# Mutating a nanobody against archaeal SepF

The target, archaeal cell division protein SepF: MELEKLTGVEESLRKVIDRILGGKKPAPASPPEMYLKAIPLRTYEDVDIIKSEVRAGNIVITNVSPLAKRSIEDVKRAISELSEYMTLLEGDIARLGEERVVLTPKNVKIWRGEAKKEG

The starting nanobody, numbered sequentially along the chain: QVQLVETGGGLVQPGGSLRLSCTASGFTISSHLMTWYRQAPGKQRELVAVILDDGSASNYTDSVRGRFTISRDNTKNMVYLQMNSLKPEDTAVYYCNVSGSNSWGQGTQVTVSS

The two are predicted to dock like this:
């Protein structure tokens, strides 16, 4: 593909970033790497989807706001259940802002900075 | 009505052993991940152990690993916690629970007296 000669700075930068982030070297036919998946928590039963993804080795960021609008008690139960499951898997779980929780598989620790309590 | 009843607590010397039992009624535990928690006076309730629904995997908080063993008997609808090498810091009320439940039983007191 021929590049535009008069690319704006943002156009050139986007192409450079896309090249770097796109991973120019084709990987051989190897198994999928770890994914980071955004999965909303819309109903309590979505906990099972989140568990399955972390068990499969993926990082999950879940937005709890949809479930919280229906039942704050169900969010508390869901977080407790996920936390217990993450203990079973030796994974990690932490709040990410006001509406999200991040869950990581075994061997991926969430960095918490200086001496802050984690739930 | 759904109930979890913990038994088997008591007074024991450091280094001793206790076996806690949890009897479930009003539902079957066989499809549920089960937990033990404990709460020492003036402290927050903390997870102790967790066991998968079929018993094929379990894990523990670091302070009890190697000393405590969680197990289950789905045919009897029961969960157990074998506690060995007890220390004074294990003194607490112990609760079993269904994963994700905010409904707690009375618990069973474990006191390890130095």
């Amino acid at each position: 593909m021929e590049l535009e000669k008069l690319t704006g700075v943002e156009e050139s930068l986007r192409k450079v970033i896309d090249r770097i982030l796109g991973g120019k070297k084709p990987a051989p036919a190897s198994p999928p790497e770890m994914y980071l998946k955004a999965i909303p928590l819309r109903t309590y039963e979505d906990v099972d989807i989140i568990k399955s993804e972390v068990r499969a080795g993926n990082i999950v960021i879940t937005n709890v706001s949809p479930l919280a609008k229906r039942s704050i008690e169900d969010v508390k139960r869901a977080i407790s259940e996920l936390s217990e499951y993450m203990t079973l898997l030796e994974g990690d779980i932490a709040r990410l802002g006001e509406e999200r929780v991040v869950l990581t598989p075994k061997n991926v620790k969430i960095w918490r900075g200086e001496a802050k309590k984690e739930g | 009505q759904v109930q979890l009843v913990e038994t088997g607590g008591g007074l024991v010397q450091p280094g001793g052993s206790l076996r806690l039992s949890c009897t479930a009624s009003g539902f079957t535990i066989s499809s549920h991940l089960m937990t033990w928690y404990r709460q020492a006076p003036g402290k927050q309730r903390e997870l102790v152990a967790v066991i998968l629904d079929d018993g094929s995997a379990s894990n523990y908080t670091d302070s009890v690993r190697g000393r405590f063993t969680i197990s289950r008997d789905n045919t009897k609808n029961m969960v157990y916690l074998q506690m060995n090498s007890l220390k004074p810091e294990d003194t607490a009320v112990y609760y079993c629970n269904v994963s994700g439940s905010n409904s707690w039983g009375q618990g069973t007191q474990v006191t390890v007296s130095s």

All structures and binding effects described here were computed rather than measured.

1. The S58T/N102K variant of the binder lost predicted affinity. T58 grazed target L88 as the serine had, and K102 in CDR3 still lay against target R77, but the backbone hydrogen bond from binder G100 to target E84 disappeared. Lysine beside arginine may have unsettled the loop through charge repulsion, although neither mutation was tested alone.

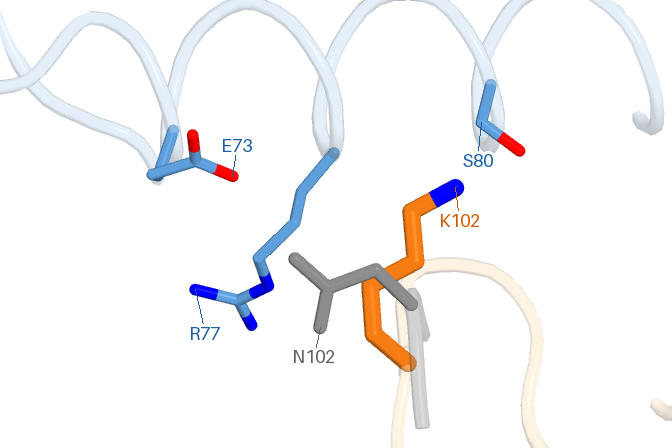
N102K near target E73, R77 and S80, with the old side chain gray, the new one orange and target residues blue. These views use one predicted model apiece and draw its polar contacts as dashes; the description keeps to bonds found in a majority of the models.

2. Introducing L33G/L52G/S56D left predicted affinity about unchanged, so the starting design remained the incumbent. Binder position 33 lost its packing against target Y85 and L88, position 52 now only brushed L88, and position 56 stayed off the interface. Binder G100 also lost its hydrogen bond to target R77. Binder A57, however, settled against L88, perhaps offsetting these losses.

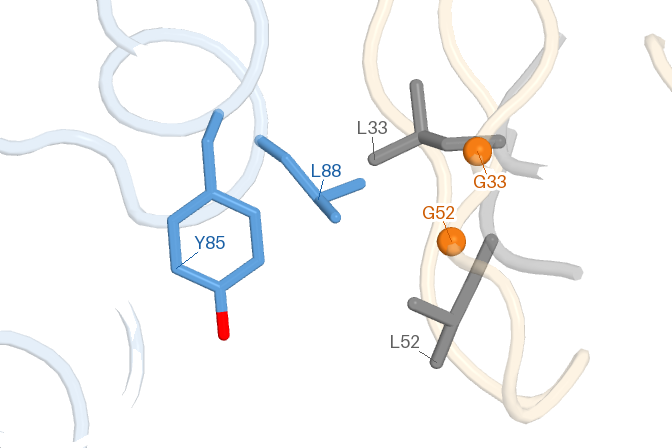
L33G and L52G with target Y85 and L88.

3. According to the model, L33R/V50T/G100P likely diminished binding greatly, and no reliable complex emerged. Binder L33 and V50 had both covered target L88, a greasy surface poorly suited to more polar residues. Proline could also have distorted the backbone that bonded to target R77 and E84.

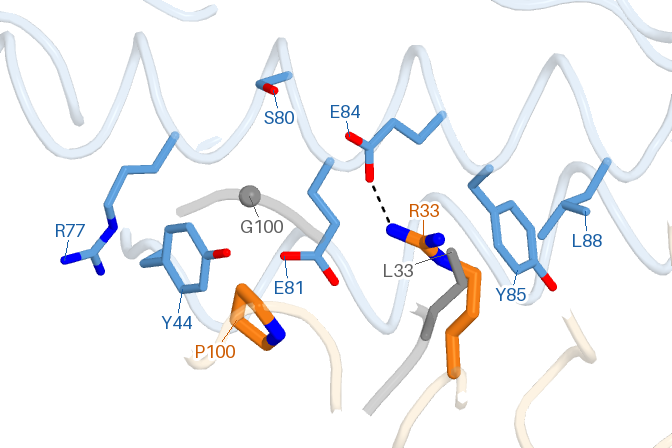
L33R and G100P with target residues including R77, E84, Y85 and L88.

4. The V50H variant suffered a large loss of predicted affinity. The valine, in CDR2, had rested against target T87 and L88, and with histidine the binder could not be placed with confidence. A larger, polar ring probably did not fit this snug contact.

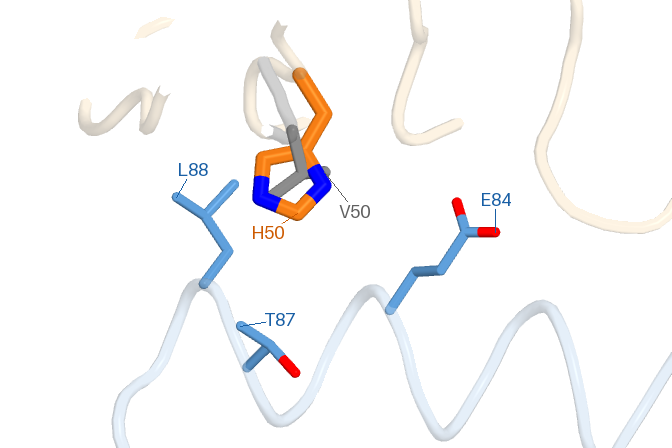
V50H with target E84, T87 and L88.

5. Introducing T28S/L33V into CDR1 increased computed affinity, and this variant became the incumbent. Position 28 had no steady target contact before or after, while V33 gave up the leucine's packing against target Y85 and L88. The contacts did not explain the gain.

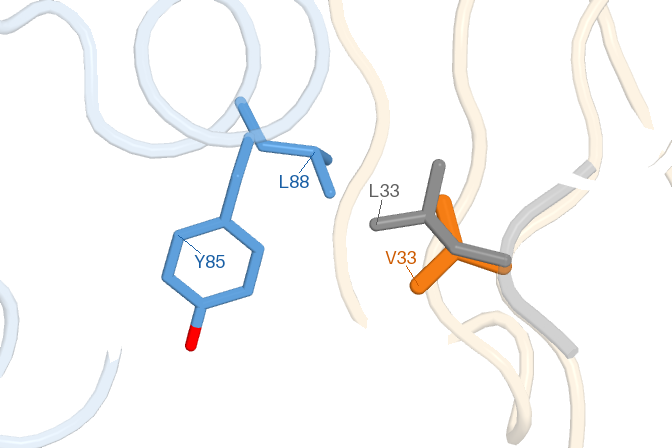
L33V with target Y85 and L88.

6. The model suggested that L52R/G100W/N102R sharply weakened binding, leaving no convincing binding mode. One arginine replaced a leucine that had touched target L88, and the other put a positive charge where the binder met target R77. Tryptophan may also have crowded the close backbone approach at binder position 100.

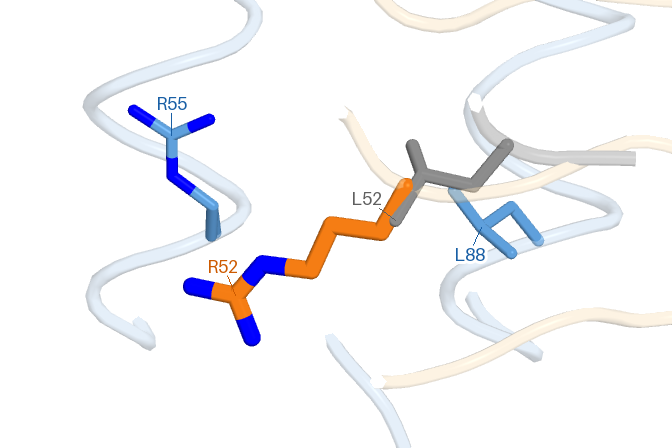
L52R with target R55 and L88.

7. The S99Y variant lost much of its predicted affinity and had no dependable placement. Binder S99 had hydrogen-bonded to target E84. Tyrosine carries its hydroxyl much farther from the backbone, so it probably could neither preserve that bond nor fit against the target helix.

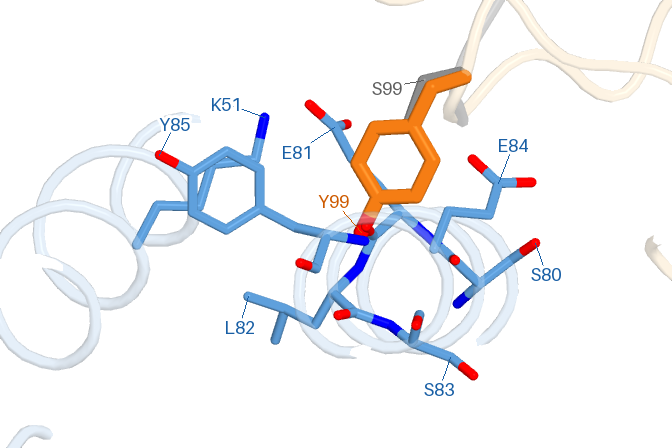
S99Y laid onto the earlier design's pose, with target residues including K51, E81, E84 and Y85.

8. Introducing S58W/S99A/G100S greatly decreased modelled affinity, and the complex became uncertain. Alanine removed the hydroxyl that had bonded to target E84, a plausible cause. Still, added bulk beside target L88 at binder position 58, or the loss of the flexible G100, could have contributed.

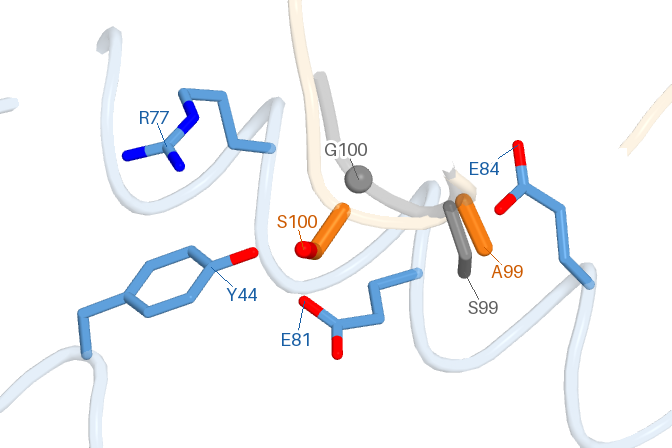
G100S and S99A laid onto the earlier design's pose, with target Y44, R77, E81 and E84.

9. By the model's account, I51L/N102E likely diminished binding severely, with no trustworthy structure to inspect. Binder I51 had only skimmed target L88, and glutamate at 102 might have been expected to suit target R77. The old contacts offered little explanation, though I51 may have supported the shape of CDR2.

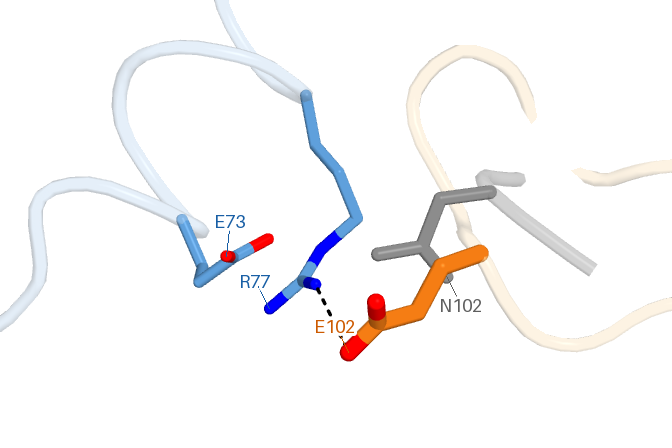
N102E with target E73 and R77.

10. The L52S variant gained predicted affinity and became the incumbent, carrying T28S/L33V with it. Serine still packed against target L88, so that contact did not require a large hydrophobic residue. A smaller side chain may have let CDR2 sit more comfortably on the helix.

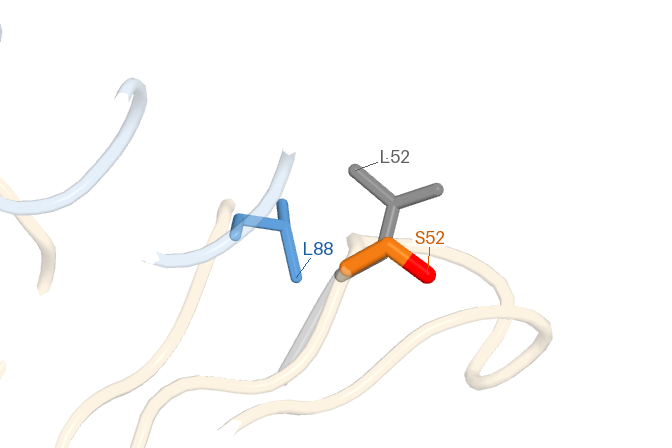
L52S with target L88.

11. Introducing N102D left computed affinity essentially unchanged, and the mutation was not kept. Aspartate lay against target R77 just as the similarly shaped asparagine had. The complementary charge brought no evident benefit, perhaps because pairing it with arginine barely repaid the cost of shedding water.

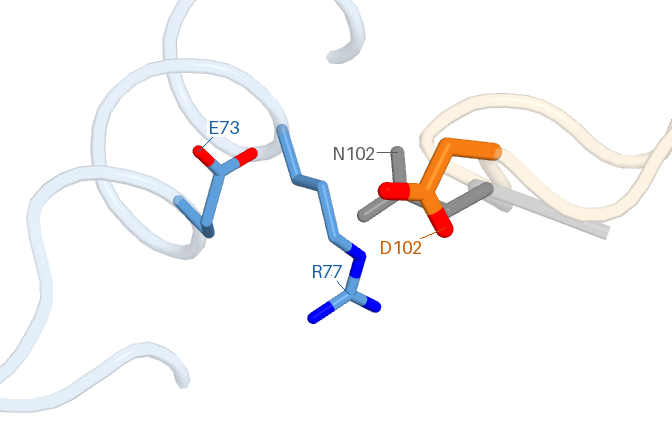
N102D with target E73 and R77.

12. The model indicated that V33T/I51A likely weakened binding a great deal. In the current incumbent, binder V33 packed against target L88 and I51 touched it lightly, and neither replacement held a steady contact. Both mutations reduced hydrophobic character, which probably mattered around this leucine, but their effects could not be separated.

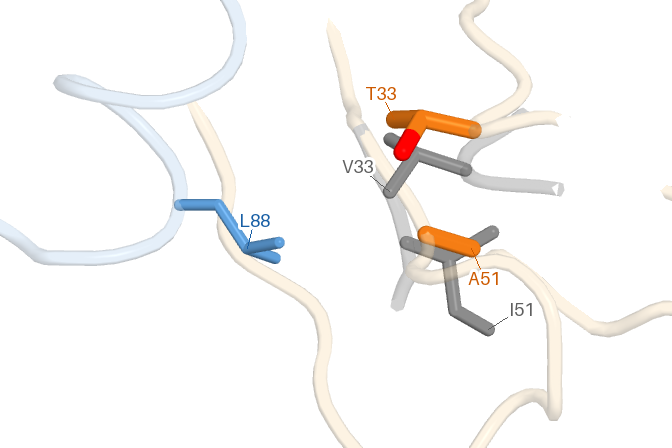
V33T and I51A with target L88.

13. The V50R/S99N/G100Y variant showed a steep fall in predicted affinity and found no well-defined position on the target. It put a long, charged residue where valine had met target T87 and L88, and replaced the serine partner of target E84. It also added a ring at binder G100, whose backbone in this incumbent bonded to target Y44 and R77. Any of these could have disrupted the fit.

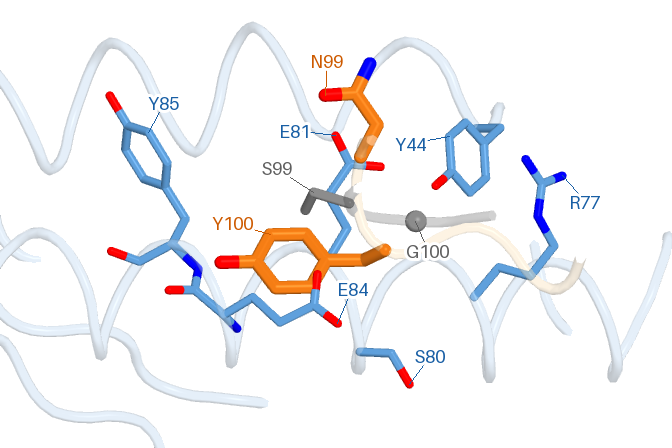
G100Y and S99N laid onto the earlier design's pose, with target residues including Y44, R77 and E84.

14. Introducing T35Y/S52F/G100Y greatly decreased predicted affinity, and no credible complex formed. Binder T35 had lain against target E84, S52 against target L88, and G100 had bonded to target Y44 and R77. Aromatic rings at these close approaches probably demanded more room than was available.

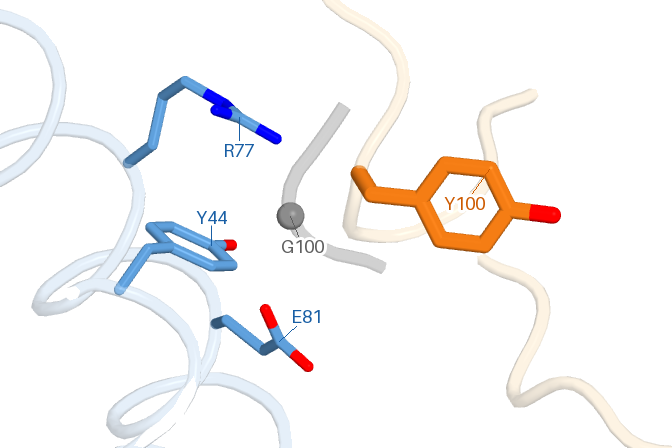
G100Y laid onto the earlier design's pose, with target Y44, R77 and E81.

15. Judging from the model, S99A/N102A likely diminished binding drastically, leaving the binder's placement unresolved. Both side chains shrank, so crowding was an unlikely cause. Losing the serine's hydrogen bond to target E84 was the natural suspect, although reduced packing against target R77 could have added to it.

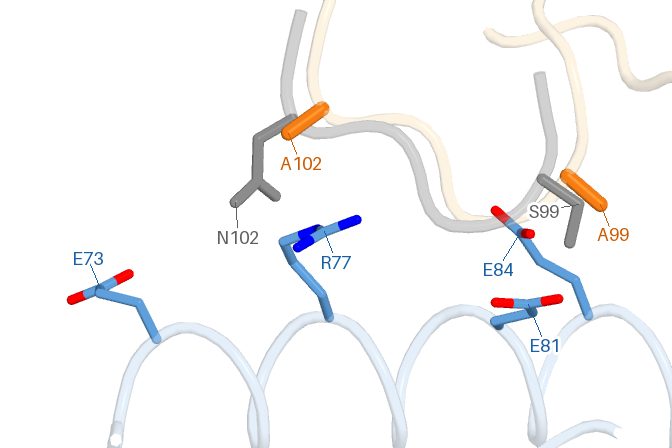
S99A and N102A with target E73, R77, E81 and E84.

16. The S31T/S52G/A57L variant gained modelled affinity and replaced the incumbent. Binder L57 packed against target L88, which alanine had only grazed, while G52 retreated to a glancing touch and position 31 remained out of steady contact. CDR2 seemed to have shifted its hold on L88 from position 52 to 57, with glycine possibly making room, though no mutation was isolated.

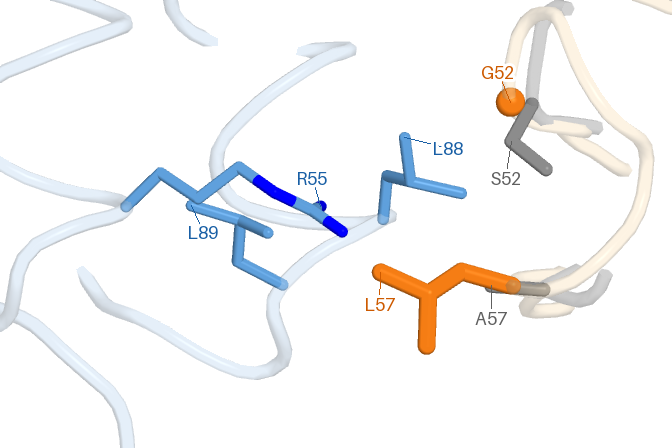
A57L and S52G with target R55, L88 and L89.

17. Introducing S99T decreased predicted affinity sharply. Threonine kept the hydrogen bond to target E84 and even added packing against target E81, so the contacts alone did not account for the loss. Its extra methyl group may have strained a site with room only for serine.

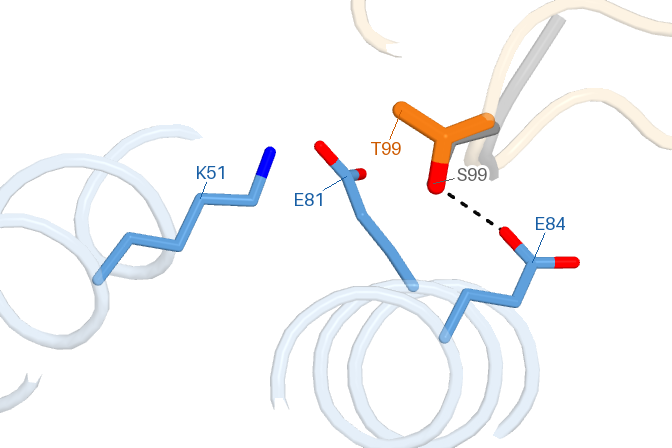
S99T with target K51, E81 and E84.

18. In the model, L57D/S99T likely diminished binding greatly, and no reliable arrangement remained. Aspartate put a charge where leucine had covered target L88, presumably a poor match. Because S99T alone had already been very costly, the aspartate's share was unknown.

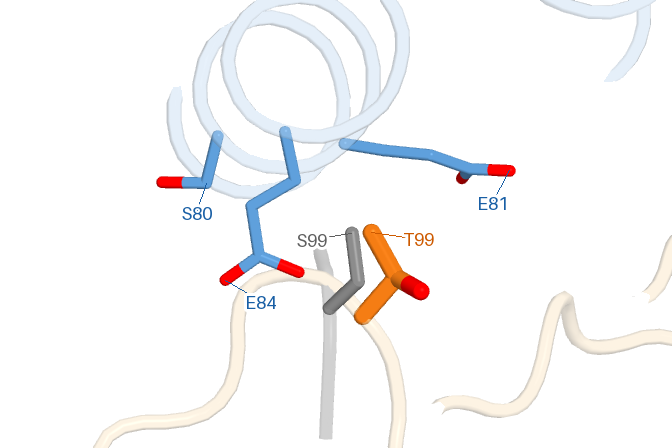
S99T with target S80, E81 and E84.

The best design was variant 16, which carried T28S/S31T/L33V/L52G/A57L and was predicted to bind far better than the starting nanobody.

Its sequence: QVQLVETGGGLVQPGGSLRLSCTASGFSISTHVMTWYRQAPGKQRELVAVIGDDGSLSNYTDSVRGRFTISRDNTKNMVYLQMNSLKPEDTAVYYCNVSGSNSWGQGTQVTVSS

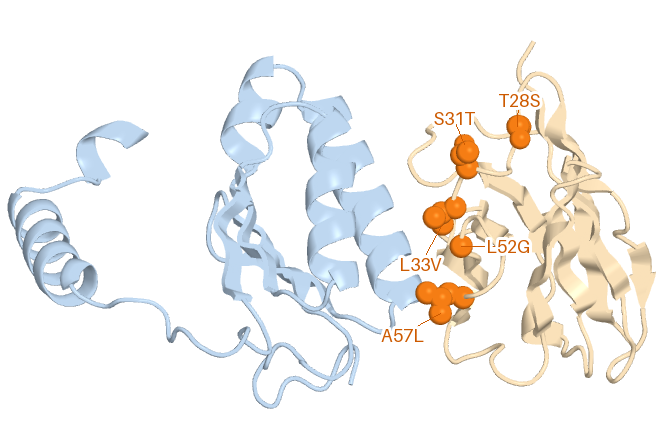
The whole final complex, with the target pale blue, the binder pale orange and side chains that differ from the start as orange spheres.

The predictions favored a binder that surrounded target E84 with closely fitted polar groups. Binder S99 and framework Y37 hydrogen-bonded to it, T35 packed against it, and the G100 backbone bonded to both E84 and target R77. Every variant that replaced S99 or G100 fared far worse, although G100 was never changed alone. Beside target R77, binder position 102 accepted asparagine or aspartate, while variants containing lysine, arginine, glutamate or alanine there all lost ground, always alongside other mutations.

Around target Y85, T87 and L88, the predictions favored aliphatic packing. In the final design, binder V33 met Y85, V50 covered T87 and L88, and L57 lay against L88, with a small residue preferred at binder position 52. Binder L47 and N59, neither of them varied, held target T87, with N59 bonding to its backbone. On this computed evidence, the safer course was to keep binder I51, S99 and G100, and to avoid aromatic or charged replacements at positions 50 and 52.